# Mutations in a nanobody designed against a tetratricopeptide repeat protein

The target was a tetratricopeptide repeat protein from Cyanophyceae.

Target sequence: MISYYRWLKKYEEAIVSYDKAIAIKPDYHEAWYNRGVALDKLKKYEEAIVSYDKAIAIKPDYHEAWYNRGIILDDLQRY

Starting nanobody (VHH) binder, numbered sequentially along the chain: QVQLVESGGGVVQPGRSLRLSCAASGFTSSTGAIGWYRQAPGKQRELVASIILDSGTTNYADSVKGRFTISRDNSKNTMYLQMNSLKPEDTAVYYCATVEKSSRSLGVPRHWGQGTQVTVSS

Folding the sequences together gives this model.
């Protein structure tokens, strides 16, 4: 229970940091990508896809963002 | 397989508009994104505008924000770049490109058109 709370708080704090970075530089594709990863870990899959899409729109050949996006879409099809 | 043909380029005066078209022989379920790129003489090719096909998410280079709009015709395999308030620095060869959504590839597959020349001069 406490480690689950600490786990949640870790990724939520990371998202806050990435949002600050994006506010300074909205075209920072790595920050958008890492935001997506944190949301993915929190199981906020639709929001993770939005962040990955922002990263891909900035850098269309960003294979890490495509890869993780694809994994989420496969998982959503299972539901 | 995917063949891309750009059209709509030409010579125009500053402040005028052009619409570029990118006709594809077939966007498929594996097509993930479309981008418009440009290359001015002596410069590197740069991304101008992009769209993620299934979400509609777009991005624009800072130099064209508020002036250029990427769009698509859902009834045709055609993408457009509406270019308003053209400036001499917009002079370049413009290319459309597609990016496949593949989770298995390190080098994301990309298909390029031949390009269309846009010249903005008085």
């Amino acid at each position: 229970m406490i480690s689950y709370y600490r786990w949640l708080k870790k990724y939520e704090e990371a998202i806050v940091s990435y949002d600050k970075a994006i506010a300074i530089k909205p075209d920072y594709h790595e920050a958008w990508y890492n935001r997506g990863v944190a949301l993915d870990k929190l199981k906020k899959y639709e929001e993770a896809i939005v962040s990955y899409d922002k990263a891909i729109a900035i850098k269309p050949d960003y294979h890490e963002a495509w890869y993780n996006r694809g994994i989420i879409l496969d998982d959503l099809q299972r539901y | 397989q995917v063949q891309l043909v750009e059209s709509g380029g030409g010579v125009v005066q500053p402040g005028r508009s052009l619409r570029l078209s990118c006709a594809a022989s077939g966007f498929t379920s594996s097509t993930g994104a479309i981008g418009w790129y440009r290359q001015a003489p002596g410069k590197q090719r740069e991304l101008v505008a992009s769209i993620i096909l299934d979400s509609g998410t777009t991005n624009y280079a800072d130099s064209v924000k508020g002036r250029f709009t990427i769009s698509r015709d859902n009834s045709k395999n055609t993408m457009y770049l509406q270019m308003n308030s053209l400036k001499p620095e917009d002079t370049a060869v413009y290319y459309c490109a597609t990016v496949e959504k593949s989770s298995r590839s390190l080098g994301v597959p990309r298909h390029w058109g031949q390009g269309t020349q846009v010249t903005v001069s008085s």

All structures and binding effects were computed rather than measured, and these predictions may be mistaken.

## Candidate 1: p.Ser50Tyr and p.Val108Arg

In the starting binder, the initial baseline, Ser50 (CDR2) hydrogen-bonded to the backbone of target Ala57, and Val108 (CDR3) rested against target His63 and Trp66. The variant's predicted affinity was lower than the baseline's. No reliable binding mode emerged, possibly because the larger side chains did not fit.

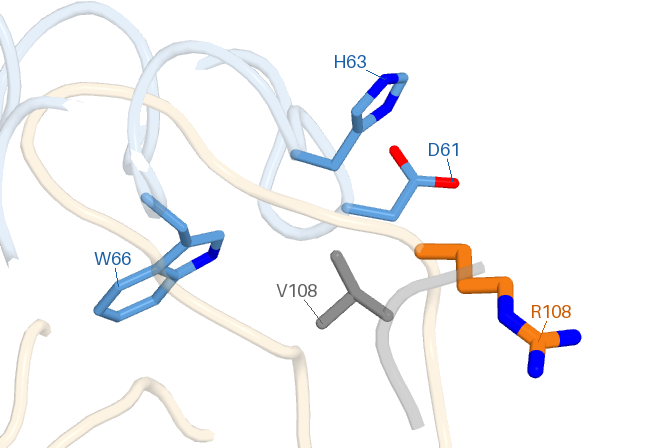
Binder p.Val108Arg overlaid on the baseline pose, with the old side chain gray, the new one orange, and target Asp61, His63 and Trp66 blue. In every panel, a dashed line is a polar contact in that particular model; the discussion ignores those that don't recur across predictions.

## Candidate 2: p.Thr58Trp and p.Val99Asn

Binder Thr58 (CDR2) grazed target Ala57, while Val99 (CDR3) lay against target Pro60 and Trp66. In silico, the mutations lowered affinity. The candidate could not be placed with confidence. Polar asparagine may have been poorly suited to those rings, although the bulky tryptophan could also have contributed.

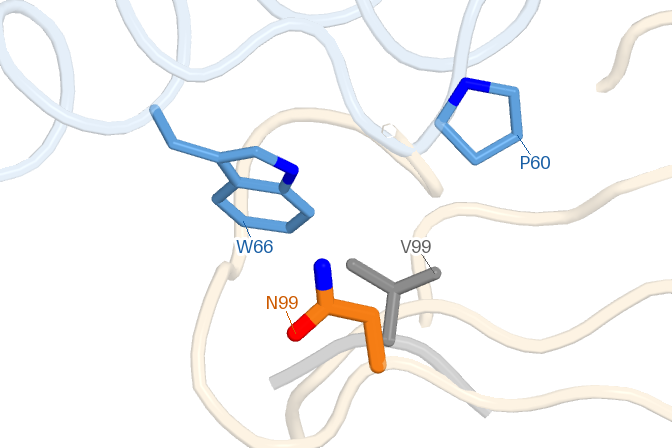
Binder p.Val99Asn overlaid on the baseline pose, with target Pro60 and Trp66.

## Candidate 3: p.Thr57Lys and p.Ser105Asn

Binder Thr57 (CDR2) contacted target Asp53 and Lys54, and Ser105 (CDR3) just reached target His63. For predicted binding, the pair was harmful. The new contacts were uncertain, but a lysine at position 57 might have been repelled by target Lys54 despite the neighboring acid.

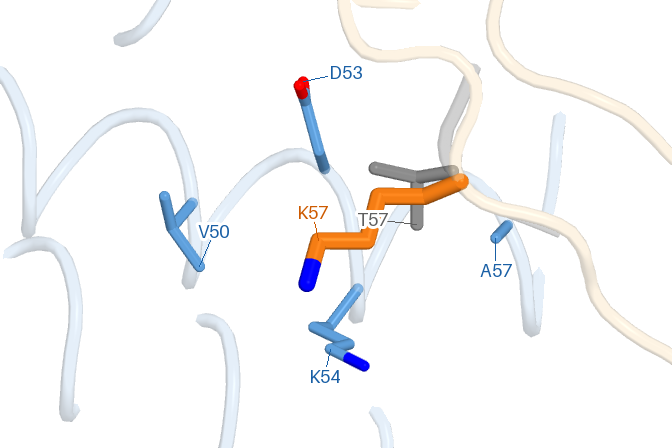
Binder p.Thr57Lys overlaid on the baseline pose, with target Val50, Asp53, Lys54 and Ala57.

## Candidate 4: p.Ser55His and p.Thr58Leu

In binder CDR2, Ser55 hydrogen-bonded to target Asp53, and Thr58 lightly touched target Ala57. Modelled affinity appeared lower than that of the baseline. No dependable complex was obtained. Removing the small hydroxyl partner of target Asp53 was one plausible cause.

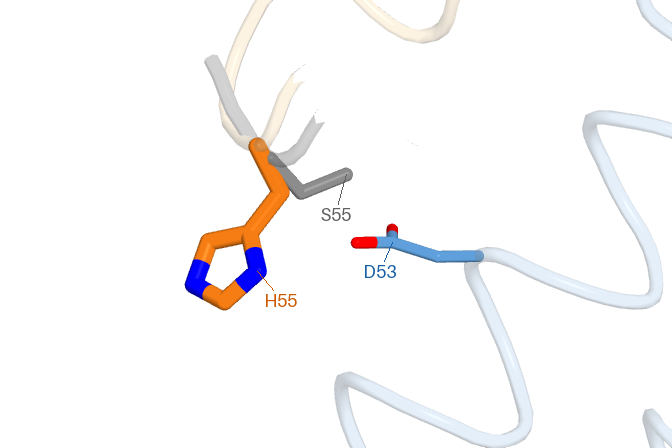
Binder p.Ser55His overlaid on the baseline pose, with target Asp53.

## Candidate 5: p.Ile52Asp and p.Asn59Pro

Binder Ile52 sat against target Asp53, Ile56 and Ala57, and Asn59, also in CDR2, against target Ala57 and Ile58. The mutations were expected to reduce affinity, and the binder's position became uncertain. Aspartate would have brought negative charge to a partly nonpolar, partly acidic helix face, while proline may have distorted the binder's backbone.

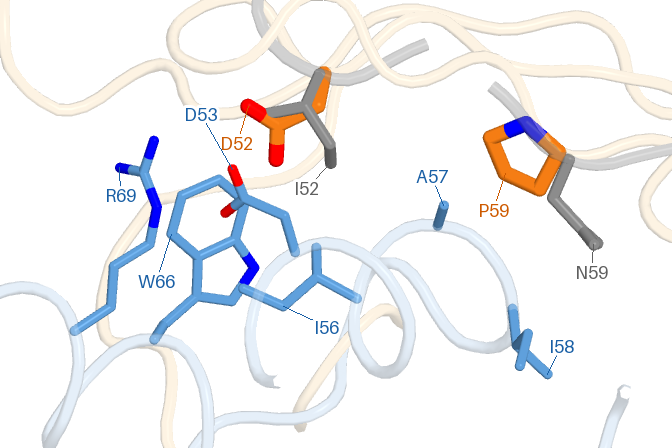
Binder p.Ile52Asp and p.Asn59Pro overlaid on the baseline pose, with target Asp53, Ile56, Ala57 and Ile58.

## Candidate 6: p.Ile52Val

Binder Ile52, which contacted target Asp53, Ile56 and Ala57, was shortened by one carbon. For predicted binding, this was beneficial, and the candidate became the baseline. Val52 retained target Ile56 and Ala57 but no longer packed against Asp53. It probably preserved the useful hydrophobic contact while giving the charged carboxylate more room.

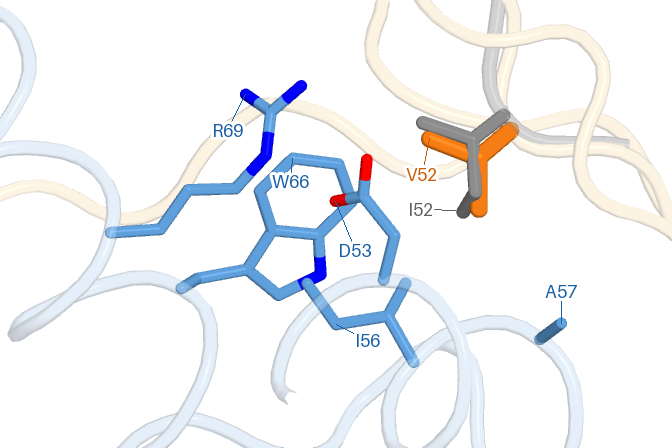
Binder p.Ile52Val with target Asp53, Ile56, Ala57, Trp66 and Arg69.

## Candidate 7: p.Glu100Leu and p.Ser102Met

In the new baseline's CDR3, Glu100 had no persistent target contact, whereas Ser102 hydrogen-bonded to target His63 and leaned on Trp66. The variant's computed affinity was far lower than the baseline's. No convincing binding mode remained. Methionine could not have reproduced the serine's hydroxyl interactions, and replacing the glutamate may have altered the loop's shape.

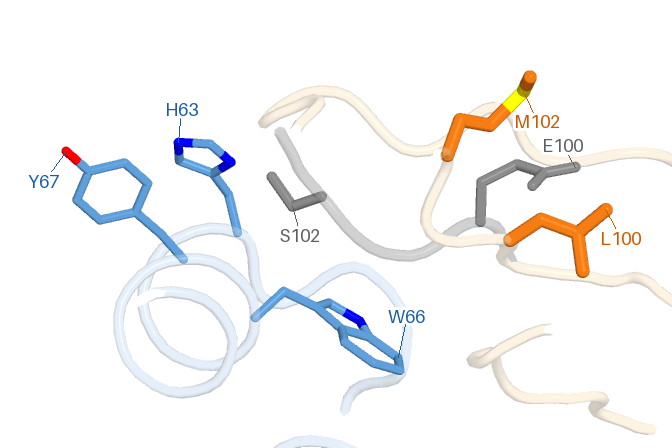
Binder p.Glu100Leu and p.Ser102Met overlaid on the baseline pose, with target His63, Trp66 and Tyr67.

## Candidate 8: p.Lys101Phe and p.Ser103Arg

Both binder CDR3 residues made only marginal contacts, Lys101 with target Trp66 and Ser103 with target His63 and Tyr67. In silico, the mutations raised affinity, and both were carried forward.

Phe101 packed against target Trp66 and Tyr67, and Arg103 formed a salt bridge with target Asp74. Meanwhile, binder Ser102 and Arg104 lost their packing against target Trp66 and Tyr67, respectively. The aromatic contacts, the charge pair or both presumably outweighed those losses.

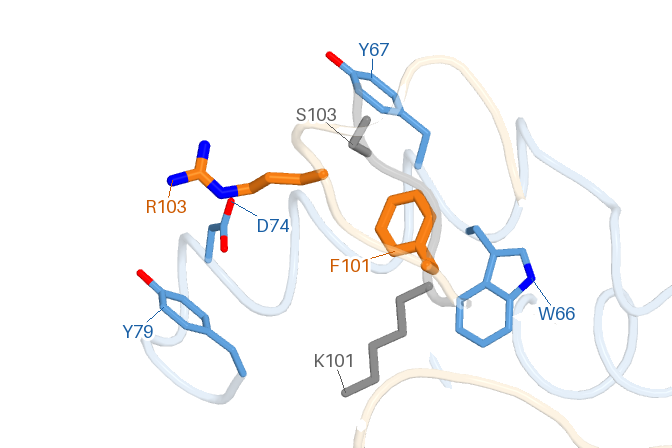
Binder p.Lys101Phe and p.Ser103Arg with target Trp66, Tyr67, Asp74 and Tyr79.

## Candidate 9: p.Gly107Ser and p.Arg110Gln

In binder CDR3, Gly107 brushed target His63, and Arg110 made a salt bridge with Asp61 in a target loop. The pair benefited modelled binding and entered the baseline.

Ser107 still only brushed target His63, and Gln110 scarcely reached Asp61, but binder Leu106 now settled against target Tyr67. A shift in CDR3 may have more than compensated for the lost salt bridge, though neither mutation could be credited alone.

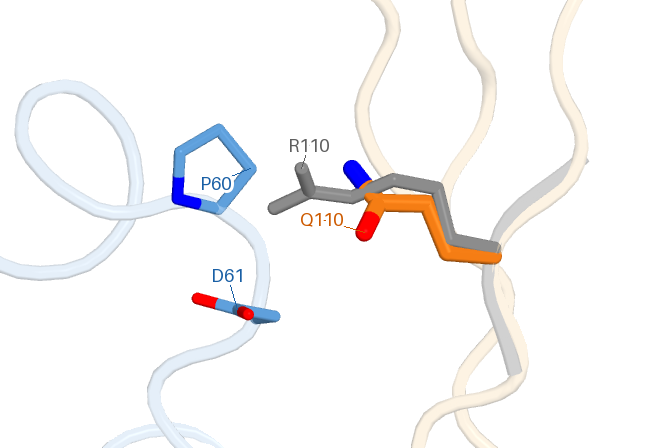
Binder p.Arg110Gln with target Pro60 and Asp61.

## Candidate 10: p.Gly32Met and p.Ala33Val

In binder CDR1, Gly32 had slight contact with target Trp66, as did Ala33 with target Ile56, Pro60 and Trp66. Predicted affinity fell below that of the baseline. Val33 packed more closely against those residues, while Met32 remained peripheral, so the contacts did not explain the decline.

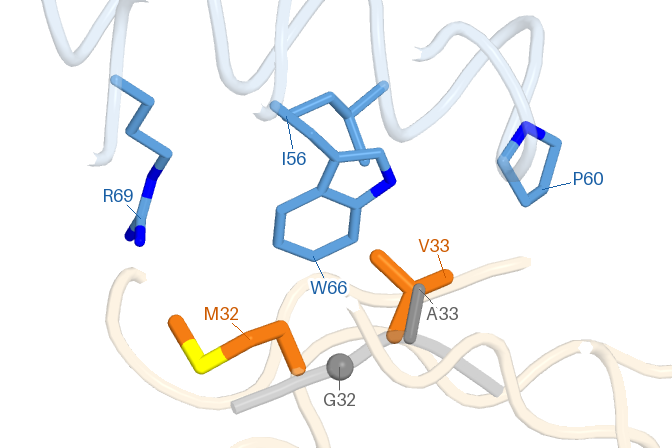
Binder p.Gly32Met and p.Ala33Val with target Ile56, Pro60, Trp66 and Arg69.

## Candidate 11: p.Glu100Asp and p.Phe101Lys

Binder Glu100 lacked a steady target partner, while its CDR3 neighbor Phe101 lay against target Trp66 and Tyr67. The mutations were computed to lower affinity sharply, leaving no reliable pose. Restoring lysine removed the aromatic ring, but earlier baselines had accommodated lysine there, so shortening Glu100 may also have mattered.

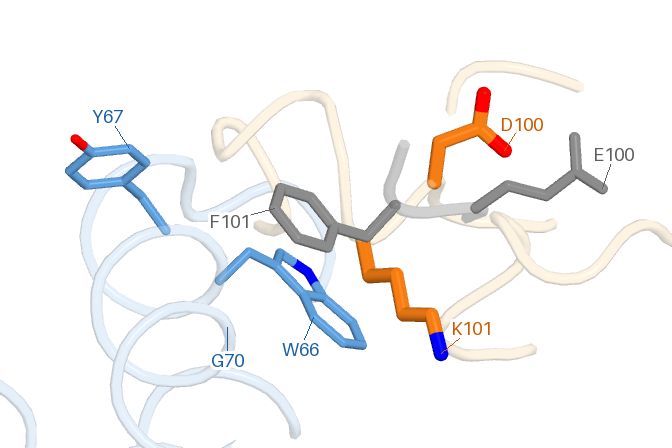
Binder p.Glu100Asp and p.Phe101Lys overlaid on the baseline pose, with target Trp66, Tyr67 and Gly70.

## Candidate 12: p.Thr57Asn and p.Asn59Leu

Binder CDR2 ran along a target helix, with Thr57 against target Asp53 and Lys54, and Asn59 against target Ala57 and Ile58. For predicted binding, the pair was very harmful. The new contacts could not be established. Both replacements were modest in size, suggesting that shape and polarity mattered along this helix.

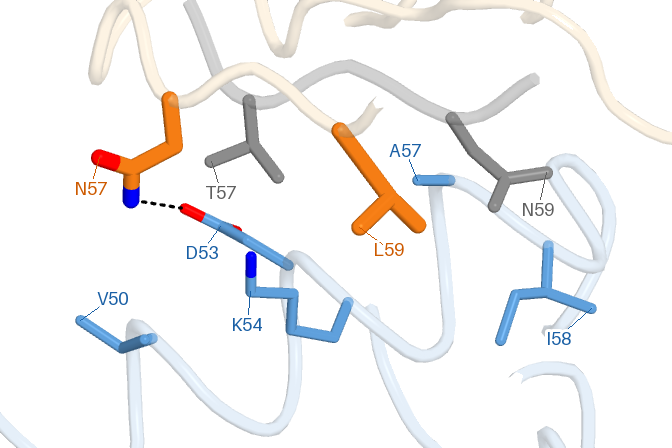
Binder p.Thr57Asn and p.Asn59Leu with target Val50, Asp53, Lys54, Ala57 and Ile58.

## Candidate 13: p.Gly32Ile and p.Val99Lys

Binder Gly32 (CDR1) skimmed target Trp66, and Val99 (CDR3) sat against target Pro60 and Trp66. The variant's modelled affinity was far below the baseline's, and its orientation was unresolved. Placing a charge against these rings was probably costly, and isoleucine may have strained CDR1.

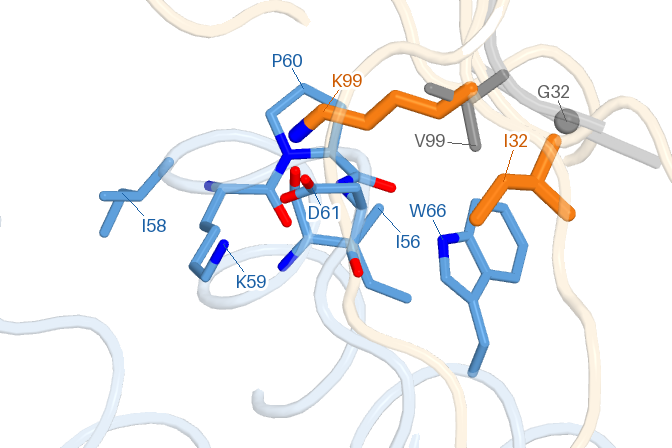
Binder p.Gly32Ile and p.Val99Lys overlaid on the baseline pose, with target residues including Ile56, Pro60, Asp61 and Trp66.

## Candidate 14: p.Asn59Gly and p.Val108Gln

Binder Asn59 (CDR2) contacted target Ala57 and Ile58, and Val108 (CDR3) contacted target Asp61, His63 and Trp66. In silico, the mutations reduced affinity.

Gly59 kept only a glancing contact with target Ala57. Gln108 retained target His63 and Trp66 and added a hydrogen bond to His63, but lost Asp61. Binder Phe101 exchanged target Tyr67 for Gly70. The lost packing apparently outweighed the new bond.

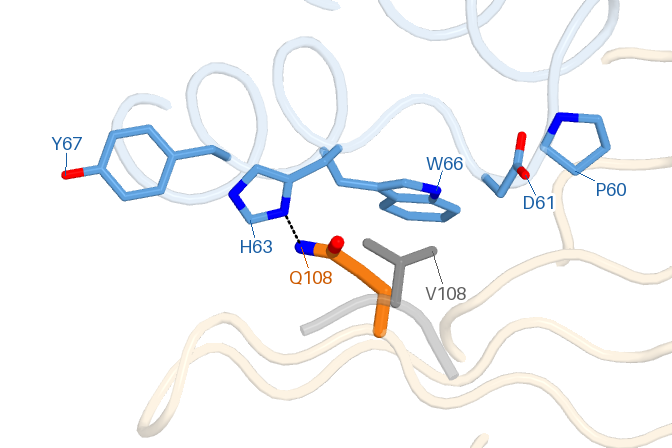
Binder p.Val108Gln with target Pro60, Asp61, His63, Trp66 and Tyr67.

## Candidate 15: p.Ser50Thr and p.Phe101Ser

Binder Ser50 (CDR2) hydrogen-bonded to the backbone of target Ala57, and Phe101 (CDR3) rested on target Trp66 and Tyr67. For predicted binding, the pair was essentially inconsequential, and the baseline was retained.

Thr50 kept the hydrogen bond and added packing against target Ala57, whereas Ser101 held only Trp66. Binder Arg103 gained target Gly70 and Leu73, and binder Leu106 gained target His63. These additions may have offset the missing ring.

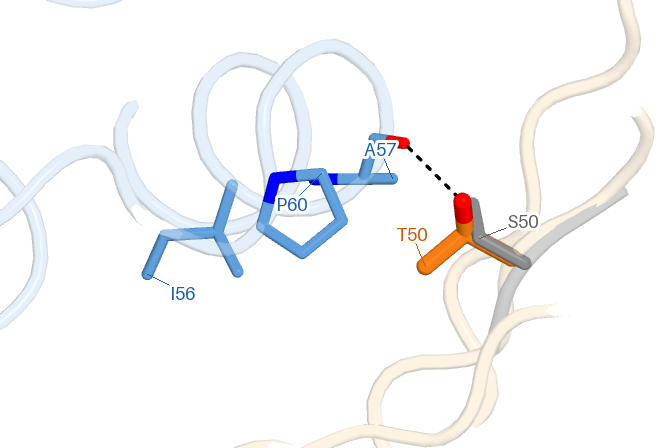
Binder p.Ser50Thr with target Ile56, Ala57 and Pro60.

## Candidate 16: p.Asn59Glu

Binder Asn59, lying against target Ala57 and Ile58, was mutated alone. Computed affinity was much lower than that of the baseline, with no trustworthy pose. The longer, charged glutamate probably fitted this nonpolar stretch of helix poorly compared with a compact, neutral amide.

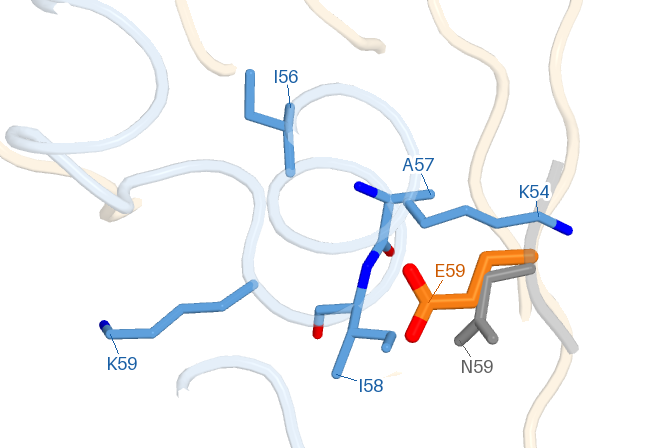
Binder p.Asn59Glu overlaid on the baseline pose, with target Lys54, Ile56, Ala57, Ile58 and Lys59.

## Candidate 17: p.Val108Tyr and p.Gln110Asn

In binder CDR3, Val108 nestled against target Asp61, His63 and Trp66, while Gln110 grazed Asp61. The mutations were expected to lower affinity. Tyr108 kept target His63 and Trp66 but lost Asp61, and Asn110 remained marginal. Binder Phe101 also lost target Tyr67, suggesting that the larger ring had displaced part of the loop.

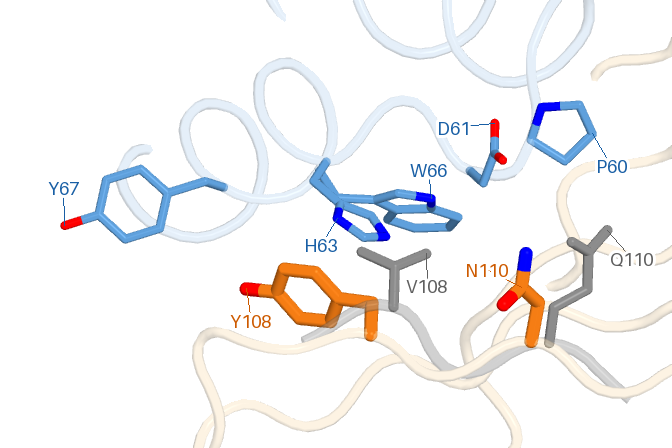
Binder p.Val108Tyr and p.Gln110Asn with target Pro60, Asp61, His63, Trp66 and Tyr67.

## Candidate 18: p.Phe101Trp and p.Pro109Tyr

In binder CDR3, Phe101 contacted target Trp66 and Tyr67, and Pro109 had no lasting target contact. For modelled binding, the pair was beneficial, and it was adopted.

Trp101 kept both aromatic partners, while Tyr109 still made no steady contact. Binder Arg103 gained target Tyr79, although binder Asp54 came close to the like-charged target Asp53. The broader indole surface, a loop rearrangement after the loss of proline, or both could have accounted for the gain.

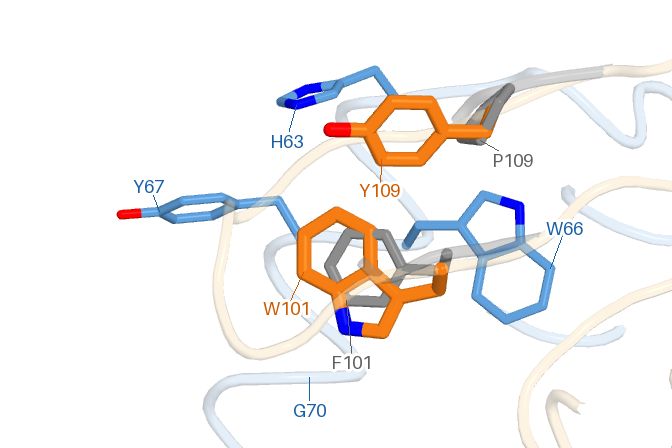
Binder p.Phe101Trp and p.Pro109Tyr with target His63, Trp66, Tyr67 and Gly70.

## Candidate 19: p.Ser55Lys and p.Val99Ile

Binder Ser55 (CDR2) hydrogen-bonded to target Asp53, and Val99 (CDR3) lay against target Pro60 and Trp66. The variant's predicted affinity was lower than the baseline's.

Lys55 traded that hydrogen bond for a salt bridge with target Glu46, and Ile99 kept the valine's partners. Binder Asp54 no longer lay close to target Asp53. Despite these apparent advantages, the lost hydrogen bond or extra bulk at position 99 may have dominated.

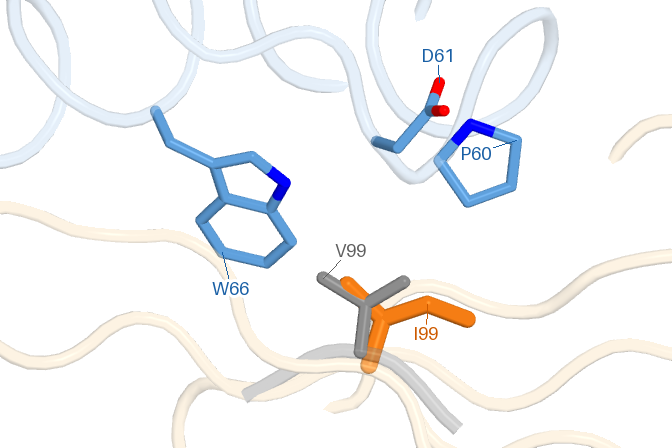
Binder p.Val99Ile with target Pro60, Asp61 and Trp66.

## Final design and target preferences

Candidate 18 was the best overall and was predicted to bind far better than the starting nanobody, with a confidently modelled interface. It carried p.Ile52Val, p.Lys101Trp, p.Ser103Arg, p.Gly107Ser, p.Pro109Tyr and p.Arg110Gln.

Final sequence: QVQLVESGGGVVQPGRSLRLSCAASGFTSSTGAIGWYRQAPGKQRELVASIVLDSGTTNYADSVKGRFTISRDNSKNTMYLQMNSLKPEDTAVYYCATVEWSRRSLSVYQHWGQGTQVTVSS

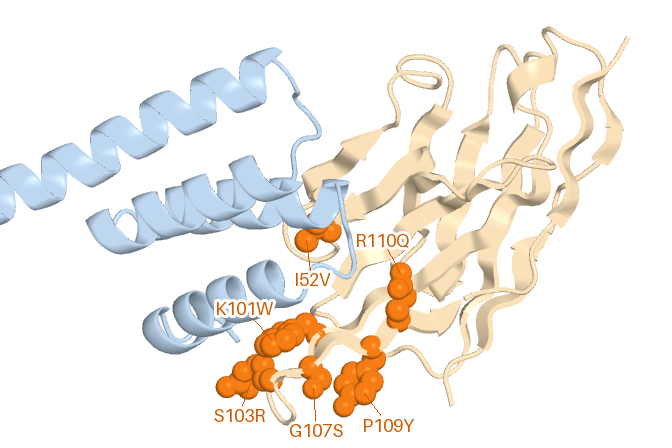
The final complex, with the target pale blue, the binder pale orange and side chains differing from the start as orange spheres.

Along the target helix from Asp53 to Ile58, the predictions favored compact CDR2 side chains. These were valine at binder position 52, serine or threonine at 50 and serine at 55 for hydrogen bonding, threonine at 57, and asparagine at 59. Binder Asp54 added a salt bridge to target Arg69.

Around target Pro60, His63, Trp66 and Tyr67, they favored valines at binder positions 99 and 108, supported by Leu106, with small CDR1 residues at 32 and 33. An aromatic residue at 101 and an arginine at 103 facing target Asp74 accompanied gains, although serine at 101 was tolerated alongside binder Thr50.

The predictions disfavored glutamate at binder position 59, as well as candidates that put charge at 52, 57 or 99, enlarged 55 or 108, or replaced Glu100. Only p.Ile52Val and p.Asn59Glu were examined alone, so the other preferences remained inferences from paired mutations and modelled contacts.